A minibinder against an alphaproteobacterial metal-binding protein

A tryptophan, set in a helix with arginines nearby, marks the site considered here. It belongs to a metal-binding protein from Alphaproteobacteria, of which the sequence shown may be a single domain. Every structure and binding outcome below is a prediction, with no experimental measurement behind it.

Target sequence: MTTKPRLNICTTCTASNADAPSNPRHGQTLFDRMQELCATRDLPFDLKPVECLTNCKSGCSVALNGSGKWGYVYGNVDPESMIDDLCELASKYAESEKGIVAWRERPDALRRNVIARIPPLD

Starting minibinder, 69 residues: GSREAERIIDRLENMDEFEADRYMISLLRRHPYSADELRIFIRFFRRMGQEYSPAYRLLERRLREVESQ

The two are predicted to dock like this:
């Protein structure tokens, strides 16, 4: 069994472009829609719900990590318009040996959304 | 000239934010760019949402220095 890189989705986030929290939370909607997409495809990453990434000002927030790869936190992800973009980004992350996804390689909608990066554990 | 600046911009697009920041700083330490070239780099970093990065601050400072001479 191989360990795929992981797309972690904050399920408690409010989207930064929303006027108010929603029910379900925007982050839960994001996770649910990504889960639906992943259920019909064989994708090179795993989904994981997490309850908080402490990035409330820039919700929705997601984190990419994987063995030997730089980690990345992306913010301001919109569950209404960025589902396919997020899938594309996570797939490119999985294919990147070091986890680095250049500006040119990112979907346009997510190109400027990096909040932080974290060095590989090694 | 603008041809050299365009080549640098093209190379930057094949980087992430953190690689691009280090690369631009290294270029600025080694090469005196014209005001026009510096404006091209500044416009690029603004377009990429990087107006608070160390490279952006150095670009703005260098442009002020060039224009004050």
């Amino acid at each position: 069994m191989t360990t795929k890189p992981r797309l972690n989705i904050c399920t408690t986030c409010t989207a930064s472009n929303a006027d108010a929290p929603s029910n379900p939370r925007h982050g839960q909607t994001l996770f649910d829609r990504m889960q639906e997409l992943c259920a019909t495809r064989d994708l090179p990453f795993d989904l994981k719900p997490v309850e908080c990434l402490t990035n409330c000002k820039s919700g929705c927030s997601v984190a990419l990590n994987g063995s030997g790869k730089w980690g990345y936190v992306y913010g301001n992800v919109d569950p209404e318009s960025m589902i396919d973009d997020l899938c594309e980004l996570a797939s490119k992350y999985a294919e990147s040996e070091k986890g680095i996804v250049a500006w040119r390689e990112r979907p346009d909608a997510l190109r400027r959304n990096v909040i932080a990066r974290i060095p590989p554990l090694d | 000239g603008s041809r050299e600046a365009e080549r640098i911009i093209d190379r930057l697009e094949n980087m992430d934010e953190f690689e691009a920041d280090r690369y631009m700083i290294s270029l600025l330490r080694r090469h005196p760019y014209s005001a026009d070239e510096l404006r091209i780099f500044i416009r690029f970093f603004r377009r990429m949402g990087q107006e608070y990065s160390p490279a952006y601050r150095l670009l703005e400072r260098r442009l002020r220095e060039v224009e004050s001479q």

The target's tryptophan is W103. Its arginines R104 and R111 are also helical, R106 and R112 lie in loops, and R117 lies on a strand. Nonpolar surface comes from the loop residues I100 and V114 and the strand residue A116. The binder meets this site with helix 1, the following loop, the start of helix 2, and the end of helix 3 with its adjoining loop. Mutations always refer to the binder, and each design is made from and compared with the incumbent, the best design so far.

The affinity of the F18M/Q50R design is estimated to be far lower than that of the starting binder. In that binder, F18 in helix 2 rests against the target's V114 and R117, and Q50, in the loop after helix 3, lies against W103. Methionine gives up a flat ring, and arginine brings positive charge to an already positive site. Either could be responsible, since the design cannot be placed reliably on the target.

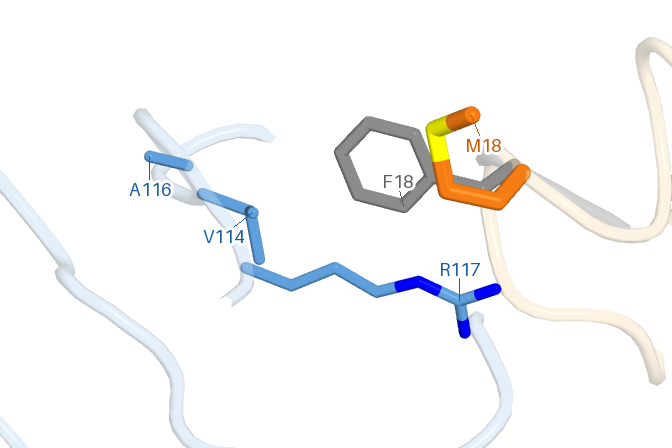
F18M overlaid on the earlier design's pose near V114, A116 and R117, with the old side chain gray, the new one orange and target residues blue. Dashes in these pictures mark polar contacts in a single prediction; the text counts only contacts that most of the models share.

With D16N/E17K/Q50D, the predicted hold on the target loosens greatly. The binder's D16, in the loop before helix 2, normally hydrogen-bonds to the target's Y72, touches I100 and forms a salt bridge with R117. Its neighbor E17 lies against W103 and V114 while pairing with R106. The binding mode becomes uncertain, plausibly because one acid is neutralized and the other reversed in charge, although the change at Q50 may also contribute.

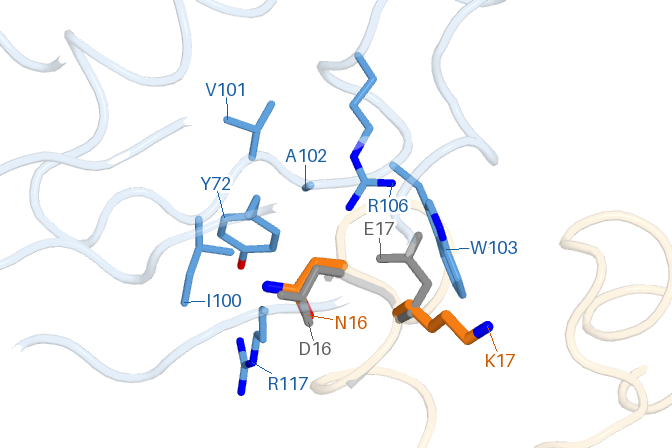
D16N and E17K overlaid on the earlier design's pose, with target residues including Y72, W103, R106 and R117.

Under D16M/E19W, the modelled interface becomes weaker. Methionine can reproduce neither the salt bridge nor the polar character of D16, and tryptophan puts a bulky ring where E19 of helix 2 touches the target's I100. Both mutations remove negative charge near R117, which may explain the decline, but the pose is too uncertain to show new contacts.

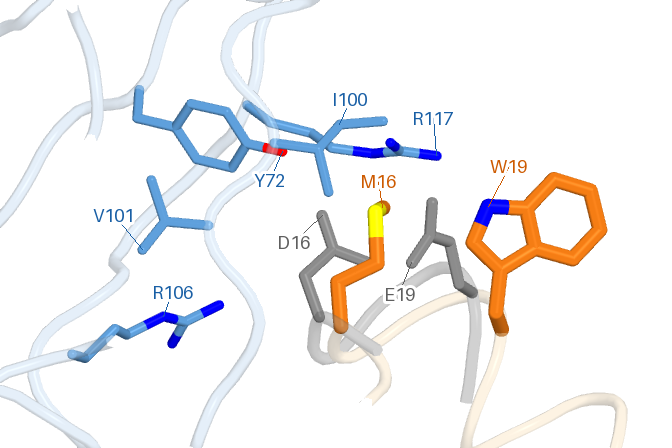
D16M and E19W beside the target's Y72, I100, V101, R106 and R117.

E19D yields a binder that is predicted to grip the target more firmly than the incumbent. Where the glutamate lay against the target's I100, the aspartate forms a salt bridge with R117. The charge is the same and the side chain is one methylene shorter, so the gain probably comes from where the carboxylate is held. This design becomes the incumbent, and D19 is carried forward.

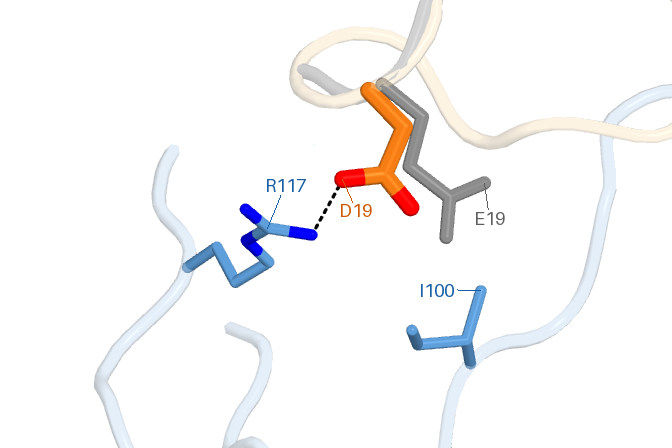
E19D with the target's I100 and R117.

The A20L/M48I design is expected to associate less readily than the incumbent. A20 in helix 2 and M48 in helix 3 both lie against the target's W103, and M48 also reaches R111. Leucine needs more room than alanine, and branched isoleucine is less adaptable than methionine. No dependable pose emerges, so a poorer fit around the tryptophan is only an inference.

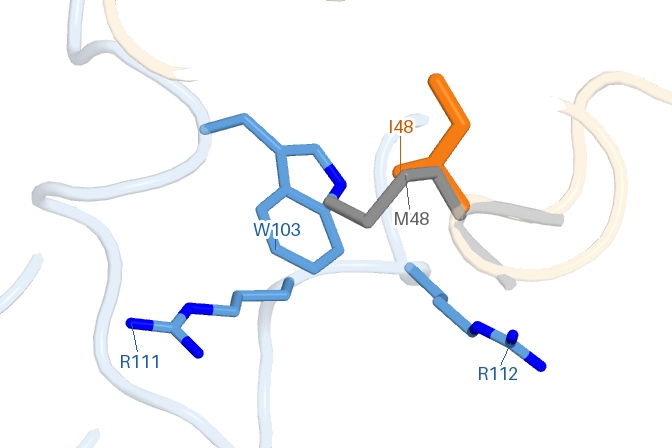
M48I with the target's W103, R111 and R112.

The computed consequence of E17R/R46K/G49P is greatly weakened binding. Arginine at position 17 replaces the partner of the target's R106 with a like charge. R46 in helix 3 and G49 in the next loop only graze R112, although proline could distort that loop. Charge repulsion is a reasonable suspect, but the model gives no settled arrangement in which to check it.

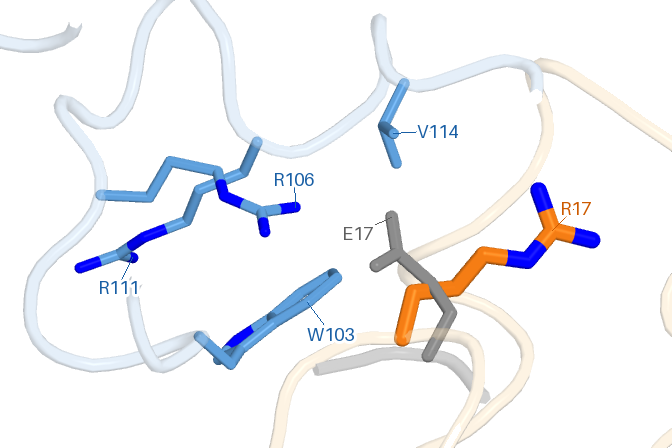
E17R with the target's W103, R106, R111 and V114.

The affinity of the N14D design is estimated to be close to that of the incumbent. At this position in helix 1, a hydrogen bond to the target's R104 becomes a salt bridge. Elsewhere, the binder's R47 comes near the like-charged R111, and F18 loses contact with A116, which it touches in the incumbent. These shifts may offset the new charge pair, and the mutation is not kept.

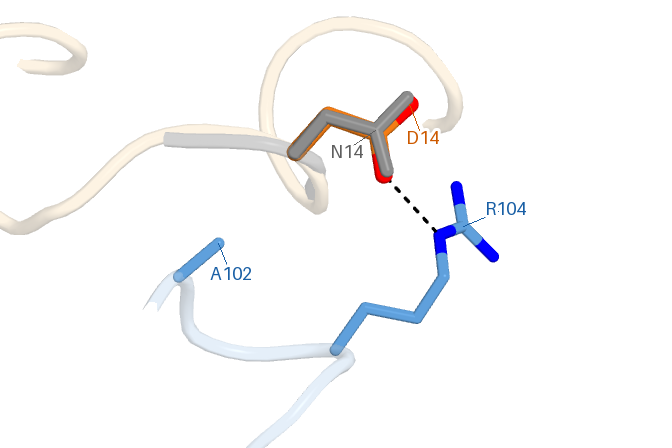
N14D with the target's A102 and R104.

With F18E/M48Q, the modelled hold on the target loosens sharply. F18 covers the target's V114, A116 and R117, while M48 lies against W103 and R111. Both become polar, and the binder no longer finds a well-defined position. An acid might seem suited to R117, but it would be a poor cover for valine and alanine. The cost cannot be divided between the mutations.

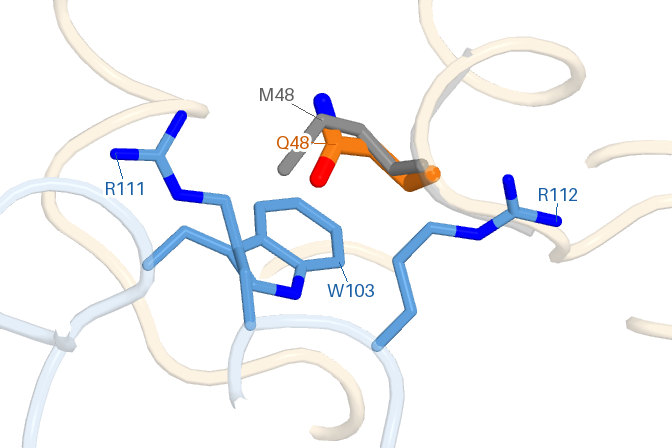
M48Q overlaid on the earlier design's pose near the target's W103, R111 and R112.

Under D16T/F18W/R47W, the predicted interface becomes weaker. T16 only brushes the target, without the aspartate's bonds to Y72 and R117, and D19 loses its own salt bridge to R117. W18 still meets R117 but no longer covers V114 and A116. In helix 3, W47 rests against R112 and makes a backbone hydrogen bond to it, where R47 made only a glancing contact. That addition apparently cannot pay for the losses around R117.

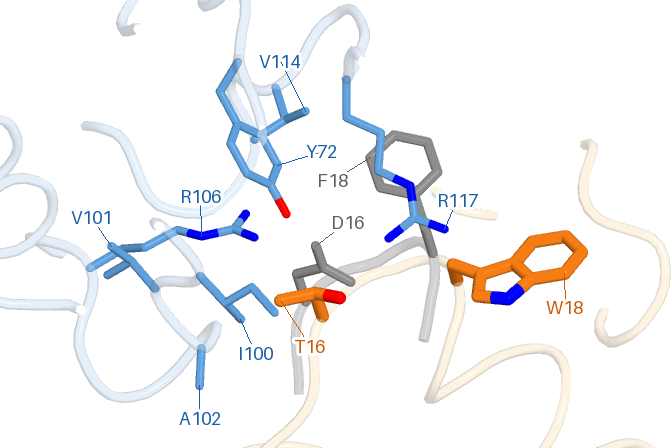
D16T and F18W among target residues including Y72, I100, V114 and R117.

E17N/D19E/F44Y yields a binder that is expected to grip far less firmly than the incumbent. Asparagine removes the charge that pairs with the target's R106, and D19E undoes the earlier improvement. F44 in helix 3 lies against W103, and tyrosine adds a hydroxyl that may be hard to accommodate there. The pose is unresolved, and all three mutations could contribute.

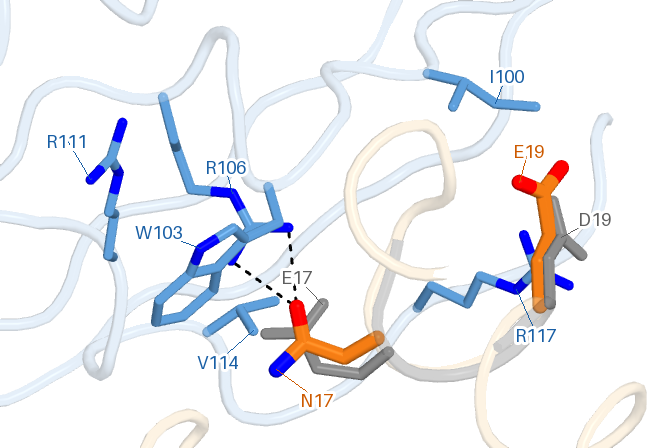
E17N and D19E with target residues including I100, W103, R106 and R117.

The E13R/E17L/R46Q design is predicted to associate much less readily. In the incumbent, E13 of helix 1 lies along the target's R104, joined to it by a salt bridge and a hydrogen bond between backbones. Arginine would face a like charge there, while leucine at position 17 offers nothing to pair with R106. R46 has little contact to lose. These remain chemical arguments, because no trustworthy complex is obtained.

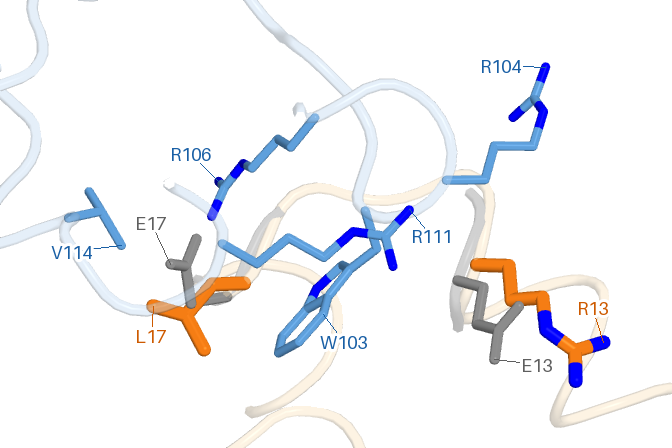
E13R and E17L with the target's W103, R104, R106, R111 and V114.

The computed consequence of G49W is weakened binding. Like the glycine, the tryptophan only grazes the target's R112. The losses appear elsewhere: the binder's A20 and Q50 part from W103, and M48 parts from R111. Glycine permits backbone shapes that other residues resist, so it may let this loop position its neighbors against the target.

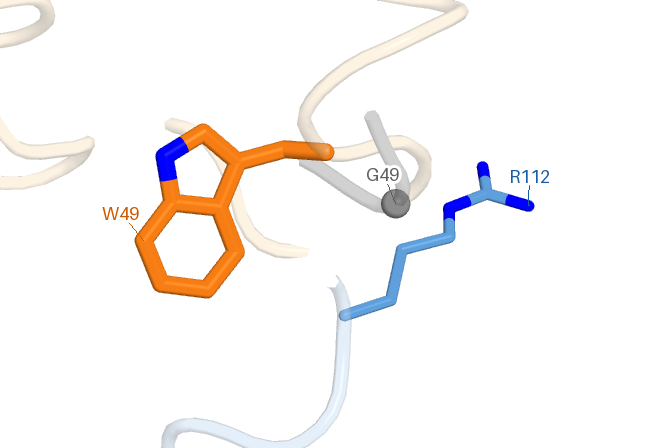
G49W beside the target's R112.

The affinity of the R46E/G49N/Q50N design is estimated to be far below that of the incumbent. R46 and G49 make only marginal contact with the target's R112, but Q50 rests against W103 and is now shortened. With the new pose in doubt, an altered loop is one possible cause. Adding negative charge near a positive site evidently does not ensure a better prediction.

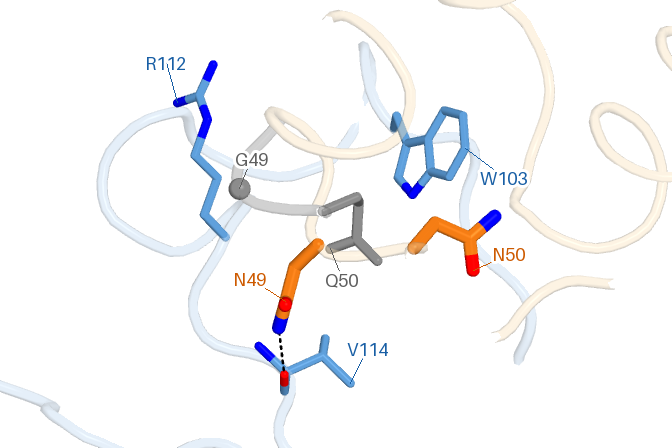
G49N and Q50N with the target's W103, R112 and V114.

With E17Y/R47L, the predicted hold on the target slackens greatly. Tyrosine could in principle lie against the target's W103 and V114, but it lacks the charge with which E17 engages R106. R47 is only in light contact with R112, so suspicion falls mainly on position 17, though the binder cannot be positioned with any assurance.

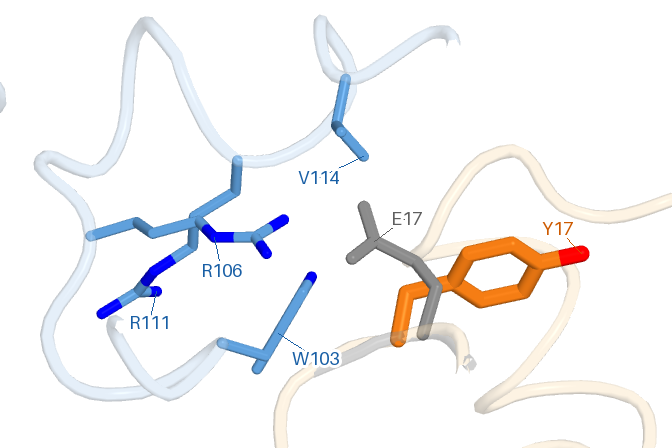
E17Y with the target's W103, R106, R111 and V114.

Under E17F, the modelled interface becomes much weaker, and again no clear binding mode remains. This single mutation shows that replacing E17 can cause a large loss by itself. Lysine, arginine, asparagine, leucine and tyrosine at this position also appear only in designs that fare much worse. All six lack a carboxylate, which suggests that the salt bridge to the target's R106 anchors the binder.

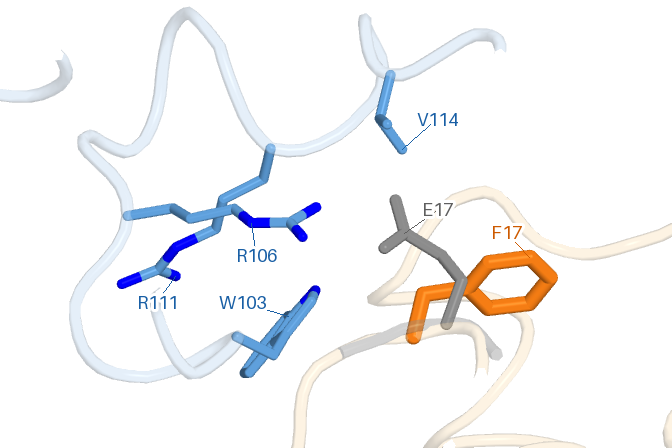
E17F with the target's W103, R106, R111 and V114.

E13W/F41M yields a binder that is predicted to grip the target far more firmly than the incumbent. W13 gives up the glutamate's salt bridge but keeps the backbone hydrogen bond and packing with the target's R104, and it now reaches W103 and R111 as well. A broad indole ring suits both an aromatic neighbor and the flat, charged ends of arginines. Position 41 in helix 3 has no steady target contact before or after. The contacts therefore point to W13, but an effect of M41 within the binder cannot be excluded. Both mutations pass into the new incumbent.

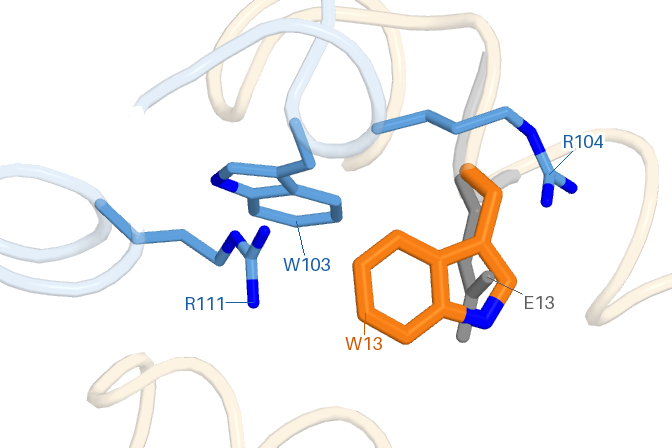
E13W with the target's W103, R104 and R111.

The N14D/Y52R/E60R design is expected to associate more readily than that incumbent. D14 again turns a hydrogen bond with the target's R104 into a salt bridge. Position 52 in a loop and position 60 in helix 4 make no lasting contact with the target in either form. D14 may be more useful now that E13 no longer pairs with R104, but N14D alone made little difference earlier, and the contacts do not reveal what the two arginines contribute. All three mutations are kept.

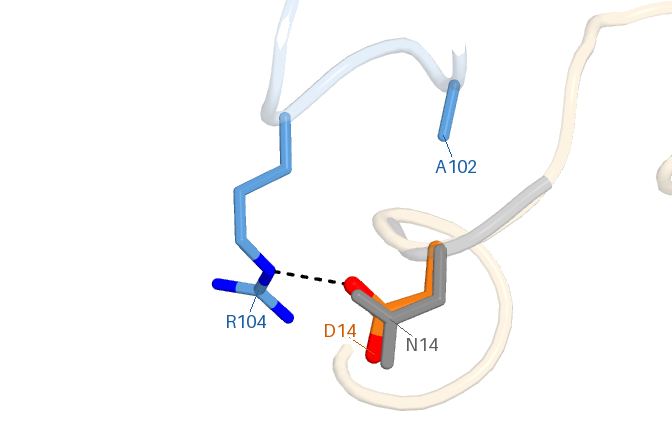
N14D beside the target's A102 and R104.

This design is the best of the series. It carries E13W/N14D/E19D/F41M/Y52R/E60R, has a confidently modelled interface, and is predicted to bind far better than the starting binder.

Final sequence: GSREAERIIDRLWDMDEFDADRYMISLLRRHPYSADELRIMIRFFRRMGQERSPAYRLLRRRLREVESQ

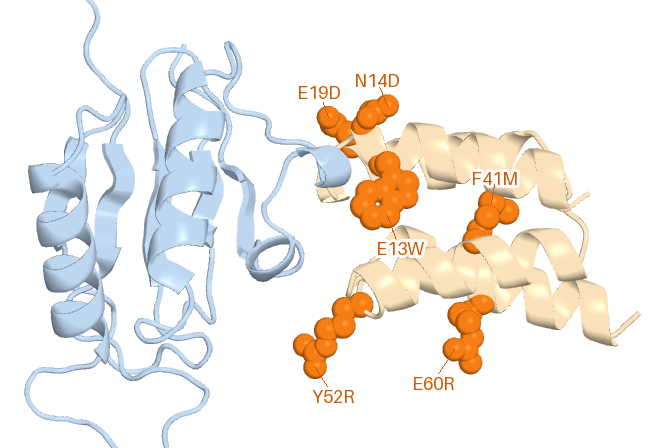
The whole final complex, with the target pale blue, the binder pale orange and the side chains that differ from the start as orange spheres.

The predictions favor a binder that encloses the target's W103 and places acids against the surrounding arginines. On the binder, W13, A20, F44, M48 and Q50 surround the tryptophan, and M15 hydrogen-bonds to its backbone. Position 13 appears to suit a large aromatic side chain, and position 18 a phenylalanine spanning the target's V114, A116 and R117. Among the acids, the evidence is clearest for glutamate at 17, paired with R106, and for the shorter aspartate at 19, paired with R117. The binder's D16 also engages R117 and Y72, while D10 and D14 meet R104.

The predictions argue against replacing E17 or putting a bulky residue in place of G49. Less directly, since these mutations come only in combination, they discourage removing the charge at 16, enlarging A20, changing F18, M48 or Q50, and pointing positive side chains at the target's arginines.